Biochemist: The target is an unannotated protein from an Actinomycetes bacterium.

Its sequence: MAMSDAEKQALKETMAERAKARKKMSPEQLEQEVLDKIAAMAPADRAIGEKVHALVKKVAPNLQSKTWYGMQAYCDDSGKTVVFFQDSGKFKARYSTLGFQDTANLDEDLMWATSFAVMGWSAAVEKQITALVKRAIS

The starting minibinder: MKTPAERAAEGRAKVYGPYIEVVVQRLGYTKDPELRAELLEDAANLLFLERGFSKAQSLRYLERRLP

Structure prediction before any mutation:
């Protein structure tokens, strides 16, 4: 739906306020925002989001957990997002998405995947995502 | 009747559209170079997330939207 001018102004002010607050937040406070986003997901999405979070913290401890346009995300020491998670419920999609920005070192010859559908969690899914995250920060 | 691809595009537009509109509006009146750089990065990221735009495609989109 189109927003009224008053609604656009309120959203603009909210975005500016959040940007200022994030610049003053500790690493722990930034991570808590990510945990809050995960907690608010629908149960099936939340289960996947929790696993992704634990995996990234274990495999890539130097990435900073931070919300990114309202999404669970993980950024490098320059503040650039490397990997993010889009829960299926928020986007009315069949699957959640684990995505990688061009800051992720996933280059492999002339073609490589940068976005993955995730519908659940298994040992095989965990192994594949672990390899992706390890490569992304390499 | 809408195809699955059209429904997905609508979903992304509903999520990212308000953010894109706000960022484009702010770019139209922001003169501070550092803040403009941040807003340009926001726009590029949001257009990538919504439409899969490269940075070049995002710049062309913004050129049509900004004074």
């Amino acid at each position: 739906m189109a927003m009224s001018d008053a609604e656009k102004q309120a959203l603009k002010e909210t975005m500016a306020e959040r940007a200022k607050a994030r610049k003053k937040m500790s690493p722990e406070q930034l991570e808590q925002e990510v945990l809050d986003k995960i907690a608010a997901m629908a149960p099936a999405d939340r289960a996947i989001g929790e696993k992704v979070h634990a995996l990234v913290k274990k495999v890539a401890p130097n990435l900073q957990s931070k919300t990114w346009y309202g999404m669970q995300a993980y950024c490098d020491d320059s503040g650039k997002t490397v990997v993010f998670f889009q829960d299926s419920g928020k986007f009315k999609a069949r699957y959640s998405t684990l995505g990688f920005q061009d800051t992720a070192n996933l280059d492999e010859d002339l073609m490589w995947a940068t976005s993955f559908a995730v519908m659940g969690w298994s040992a095989a899914v965990e192994k594949q995502i672990t390899a992706l995250v390890k490569r992304a920060i390499s | 009747m809408k195809t699955p691809a059209e429904r997905a595009a609508e979903g992304r537009a509903k999520v990212y559209g308000p953010y894109i509109e706000v960022v484009v509006q702010r770019l139209g009146y922001t003169k501070d170079p550092e803040l403009r750089a941040e807003l340009l990065e926001d726009a590029a990221n949001l257009l990538f997330l919504e439409r899969g735009f490269s940075k070049a495609q995002s710049l062309r989109y913004l050129e049509r939207r900004l004074p």

Structural biologist: Every structure and binding effect we discuss is computed rather than measured.

Biochemist: Could N45L, in the binder's second helix, weaken the interaction with the target?

Structural biologist: Yes, it likely weakens it. N45 lies against the target's W68 and Y69 and hydrogen-bonds to Y69. Leucine is similar in size but cannot form that bond, which may explain why the variant has no reliable placement on the target. The starting design remains our template, the best design so far.

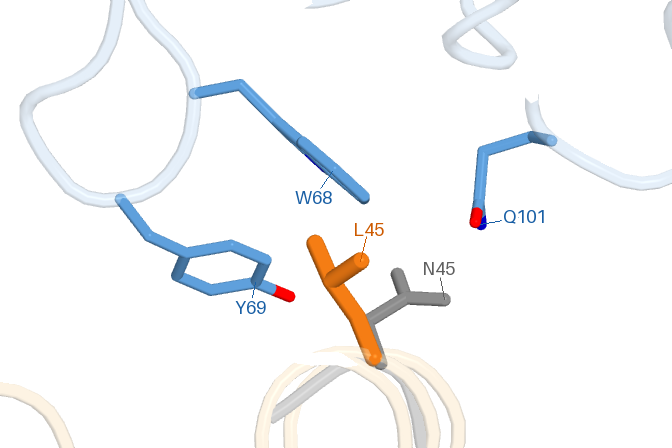
N45L overlaid on the earlier pose near W68, Y69 and Q101, with the old side chain gray, the new one orange and target residues blue. These views use one predicted model apiece and draw its polar contacts as dashes; a bond that most other predictions lack is treated as absent in the text.

Biochemist: Is binding preserved, improved or reduced following Y19V, V22I and F48L?

Structural biologist: Reduced, by prediction. In the first helix, Y19 rests on the target's M15 and Y69, and V22 on its L11, K12 and M15. F48, in the second helix, meets target Q101. The variant's pose is uncertain. Removing two aromatic rings could cost packing surface, but no single mutation can be blamed.

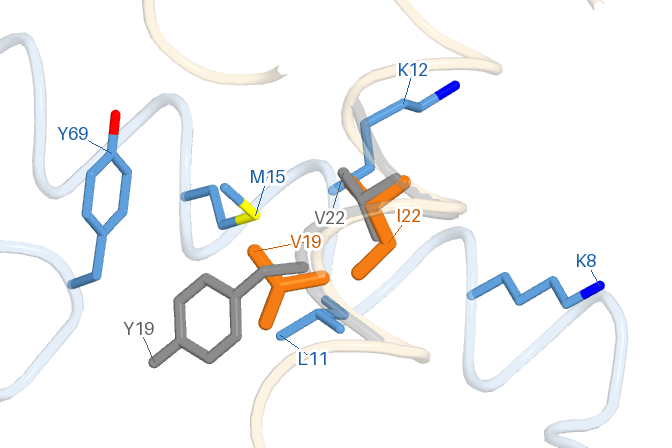
Y19V and V22I overlaid on the earlier pose, near target L11, K12, M15 and Y69.

Biochemist: Is binding lower or higher after E38Q, in the second helix?

Structural biologist: Neither; it is predicted to be essentially the same. E38 only grazes the target's K23, so its charge may contribute little in this template. The variant's pose is too uncertain to say what glutamine does, and E38 stays.

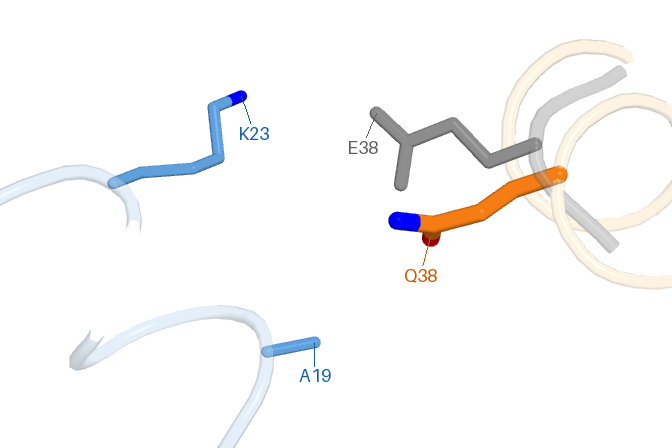
E38Q beside target A19 and K23.

Biochemist: Could E41D, a turn further along, give the binder a tighter hold?

Structural biologist: No, the modelled hold stays similar. E41 forms a salt bridge with the target's K80. Aspartate keeps the charge but is one carbon shorter and makes no lasting contact. That suggests the bridge adds little, as is common for pairs exposed to water. The template is unchanged.

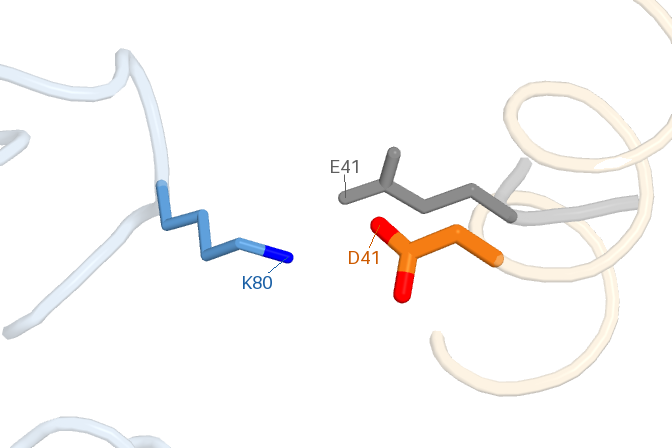
E41D beside target K80.

Biochemist: Does a variant with V15T, Y16N and L46V bind more tightly than the template?

Structural biologist: No, it is expected to bind less tightly. In the first helix, V15 sits against target K90 and F91, while Y16 contacts F91 and hydrogen-bonds to Q86. L46, in the second helix, leans on target Y69. Each replacement is smaller or more polar, plausibly a poor match for those aromatic rings, but their effects are inseparable and the pose is unresolved.

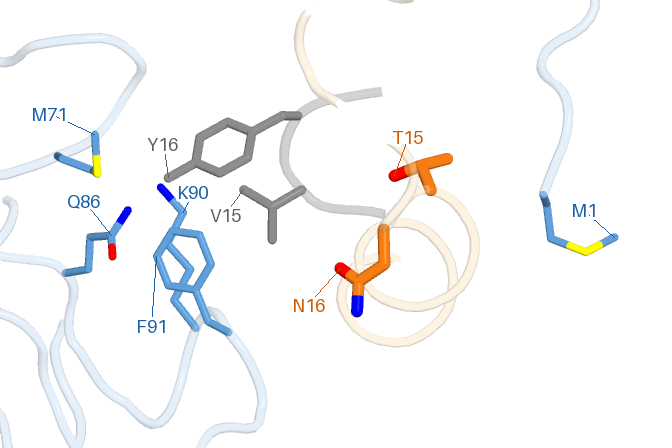
V15T and Y16N overlaid on the earlier pose, near target M71, Q86, K90 and F91.

Biochemist: Is V22L by itself likely to hurt the interaction?

Structural biologist: Yes, it likely does. V22 nestles against L11, K12 and M15 of the target, and with leucine there the binder has no dependable pose. Both residues are hydrophobic, so shape may matter, though the contacts don't establish how. Valine stays.

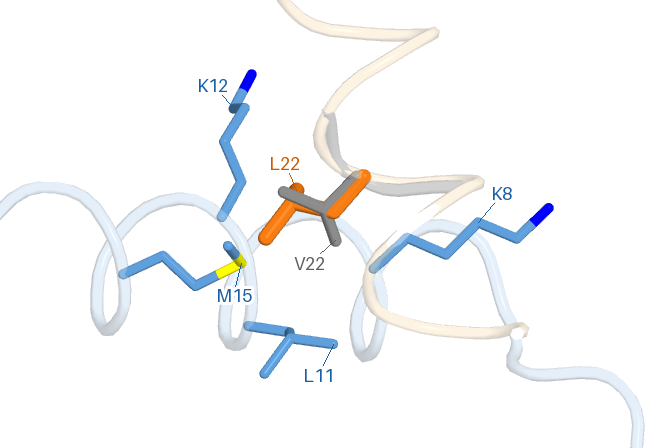
V22L overlaid on the earlier pose, near target K8, L11, K12 and M15.

Biochemist: Could Y19I, D42K and N45Y together weaken the interaction?

Structural biologist: Yes, they probably weaken it. All three original residues touch the target's Y69: Y19 from the first helix, and D42 and N45 from the second, both with hydrogen bonds. This round removes a ring, reverses a charge and adds bulk around that one tyrosine. Any of these could be responsible, and the new contacts can't be read with confidence.

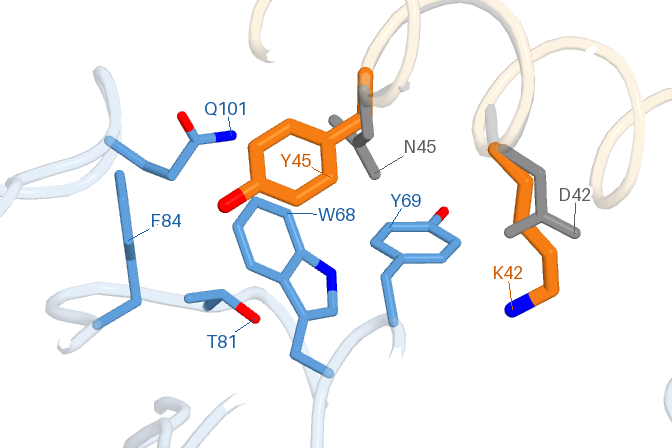
D42K and N45Y overlaid on the earlier pose, near target W68, Y69, F84 and Q101.

Biochemist: Is binding preserved, improved or reduced with V22F, E38W and F48T?

Structural biologist: Reduced, in the prediction. Large rings replace the valine beside target L11, K12 and M15 and the glutamate near target K23, while the ring against target Q101 gives way to a small threonine. No convincing pose emerges, so I can't tell crowding from lost packing. We still have the starting template.

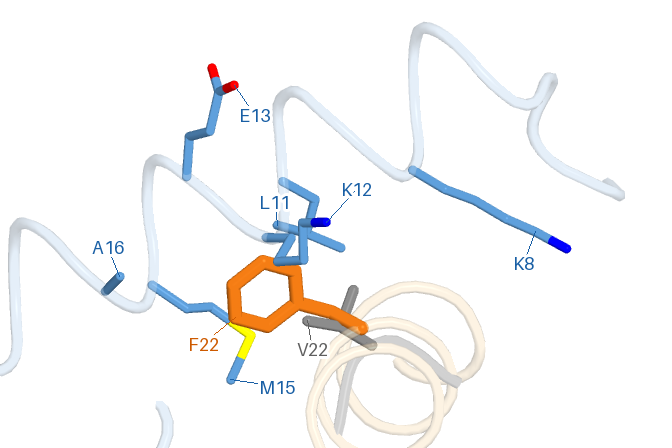
V22F overlaid on the earlier pose, near target L11, K12, M15 and A16.

Biochemist: Is binding lower or higher after Y19W, V22Y and Y29Q, all in the first helix?

Structural biologist: Neither; computed binding is about the same. W19 keeps the tyrosine's contacts with target M15 and Y69. Y22 retains only target K12, which Q29, unlike Y29, no longer holds. Elsewhere, binder A8 picks up target A93 and binder R12 picks up F91, so gains may offset losses. Position 22 can evidently take a large ring in this company, but none of these mutations is kept.

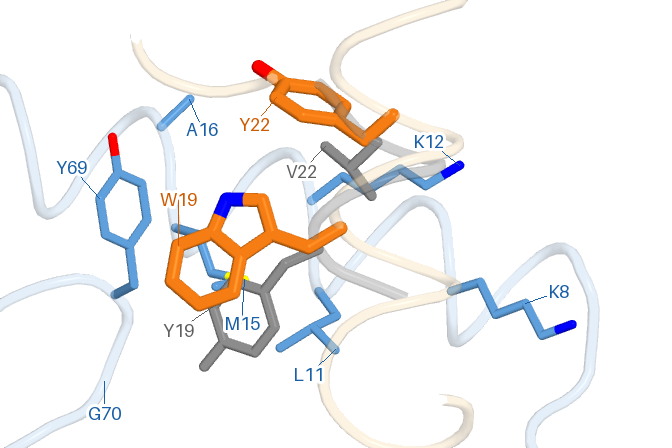
Y19W and V22Y near target L11, K12, M15 and Y69.

Biochemist: Could Q25N, also in the first helix, give a tighter hold?

Structural biologist: Yes, a tighter hold is predicted. The amide side chain shortens by one carbon, but neither version makes persistent contact with the target, so the contacts don't explain the gain. Q25N enters the template.

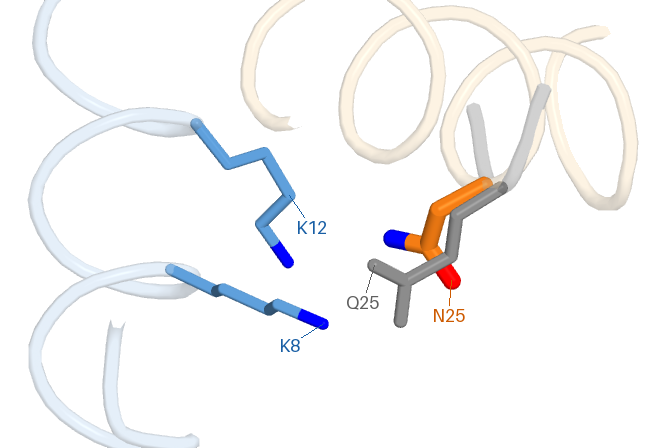
Q25N near target K8 and K12.

Biochemist: Does the Y19M variant bind more tightly than this new template?

Structural biologist: No, it is predicted to bind far less tightly. Here Y19 packs against the target's Y69, and with methionine the binder has no credible placement. A flexible chain probably cannot stand in for a broad, rigid ring. That reading fits the earlier rounds, where the tryptophan variant held level and those with valine or isoleucine fell back, although each carried other mutations.

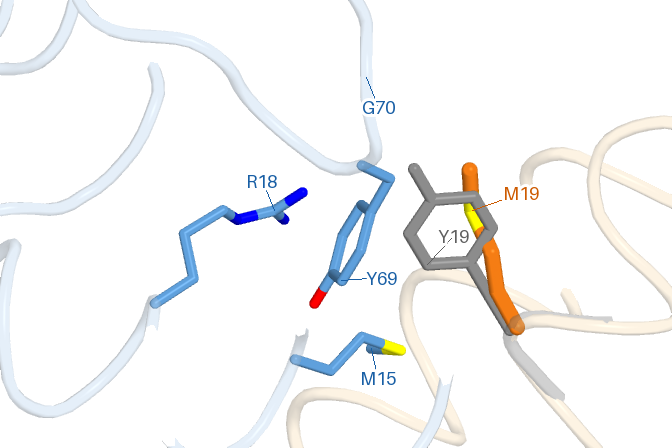
Y19M overlaid on the earlier pose, near target M15, R18, Y69 and G70.

Biochemist: Is R26Q, late in the first helix, likely to hurt the interaction?

Structural biologist: No, it should help a great deal. R26 met target K12 in the starting design but has no stable partner in the current template. Q26 only brushes the target's L11, T14 and R18. The larger changes are elsewhere: binder Y19 gains target T14, and binder E38 now lies against R18 and forms a salt bridge with it. My inference is that removing a positive charge lets this lysine- and arginine-rich stretch of the target settle closer. R26Q joins the template.

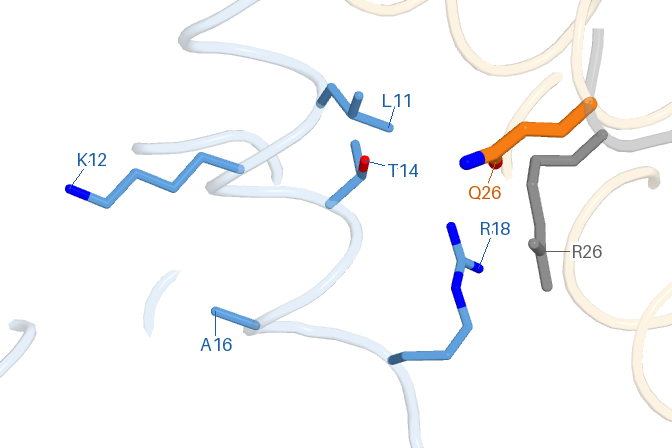
R26Q near target L11, T14 and R18.

Biochemist: Could K14R, F48H and L49I weaken the interaction?

Structural biologist: Yes, they likely weaken it greatly. K14, in the first helix, is close to the target's K92, and arginine leaves that like-charge pairing in place. F48 has no consistent contact by now, but its neighbour L49 sits against target W68, Y69 and F84. Isoleucine branches nearer the backbone and might fit that aromatic cluster badly. That is only a suspicion, with the mutations combined and the pose undetermined.

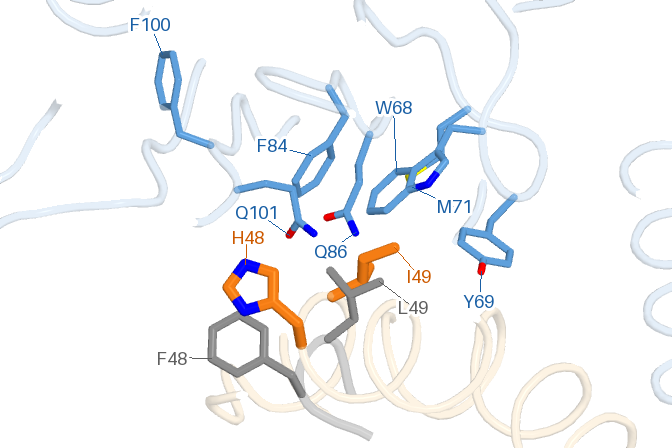
F48H and L49I near target W68, Y69, F84 and Q101.

Biochemist: Is binding preserved, improved or reduced following Y16F, T30S and L59E?

Structural biologist: Improved, according to the prediction. F16 gives up the tyrosine's hydrogen bond to target Q86 but keeps the packing against M71 and F91, so the hydroxyl seems dispensable. Position 30, in a loop, and position 59, in the third helix, have no sustained target contact before or after. Only Y16F is at the interface, but that doesn't prove it supplies the gain. All three are carried forward.

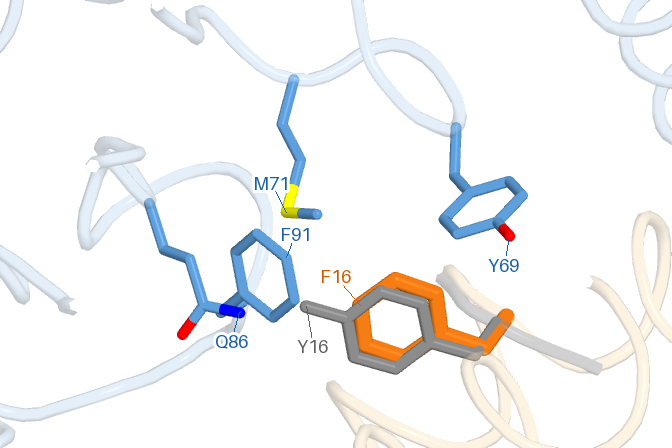
Y16F near target Y69, M71, Q86 and F91.

Biochemist: Is binding lower or higher after F16M?

Structural biologist: Lower, as modelled. Methionine still reaches the target's M71 and F91, so the partners are unchanged. Presumably a flat ring fills that space better, and has less freedom to lose on binding than a flexible chain. F16 stays.

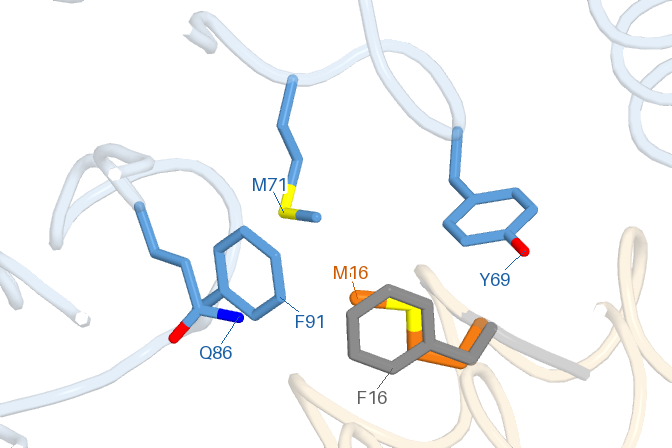
F16M near target M71, Q86 and F91.

Biochemist: Could R7Y, N45H and L49V give a tighter hold?

Structural biologist: No, a much looser hold is expected. R7, early in the first helix, only skims target F91 and K92. N45 hydrogen-bonds to target Y69 and shares both W68 and Y69 with L49, which also reaches F84. Histidine changes the hydrogen-bonding geometry and valine shortens the hydrophobic reach. Either could disturb this patch, but no trustworthy pose results and no mutation is isolated.

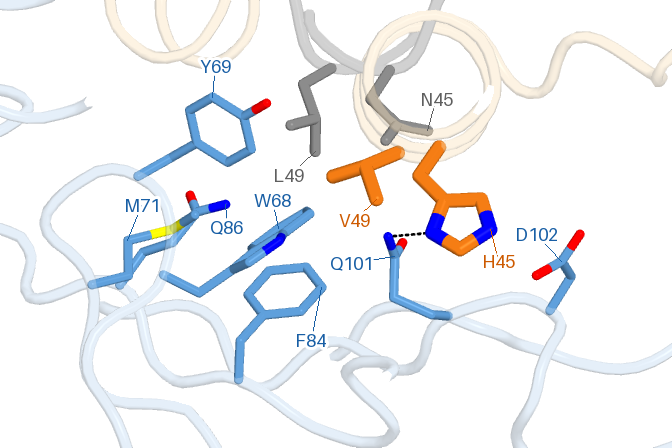
N45H and L49V near target W68, Y69, F84 and Q101.

Biochemist: Does the F16N variant bind more tightly than the template?

Structural biologist: No, far less tightly, by prediction. F16 covers the target's M71 and F91, and with asparagine the binder no longer docks in a well-defined way. A small polar amide probably leaves that greasy surface uncovered, which would explain why it fares worse than methionine.

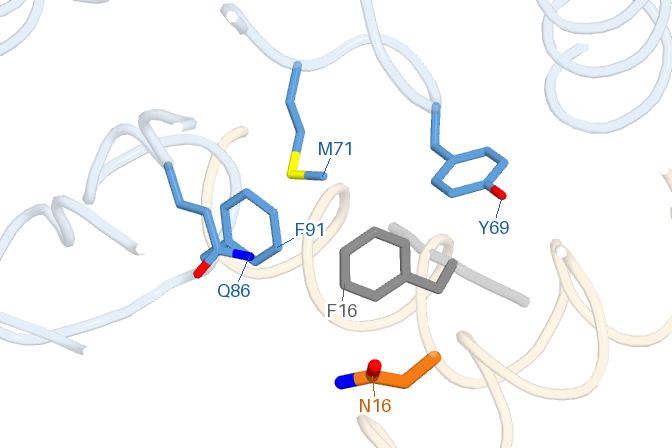
F16N overlaid on the earlier pose, near target M71, Q86 and F91.

Biochemist: Which design comes out best overall?

Structural biologist: The one carrying Y16F, Q25N, R26Q, T30S and L59E. Its predicted binding is far better than the start's, and its interface is modelled with confidence.

Its sequence: MKTPAERAAEGRAKVFGPYIEVVVNQLGYSKDPELRAELLEDAANLLFLERGFSKAQSERYLERRLP

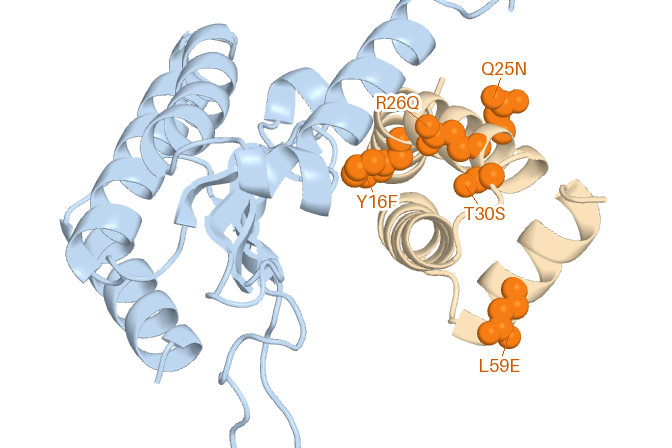
The final complex, with the target pale blue, the binder pale orange and side chains that differ from the start as orange spheres.

Biochemist: What does this target want from a binder?

Structural biologist: The predictions favor a binder that surrounds the target's Y69 and covers the hydrophobic residues nearby. In the second helix, that means short polar D42 and N45 hydrogen-bonding to Y69, L46 against it, and L49 against W68, Y69 and F84. Of these, only N45 is tested alone.

In the first helix, they favor aromatic rings at 16 and 19. F16 covers target M71 and F91, with V15 alongside on K90 and F91. In the final model Y19 lies against target A10, E13, T14 and Y69, hydrogen-bonding to E13 and to the backbone of Y69 and G70. V22 now meets target E7, A10 and L11.

They also favor asparagine at 25, for unclear reasons, and neutral glutamine at 26, with acidic E38 and D42 pairing with target R18. The bridge from E41 to target K80 looked dispensable in the starting design. The things to avoid are arginine at 26, leucine at 22 or 45, and non-aromatic residues at 16 or 19, and, less certainly, isoleucine or valine at 49.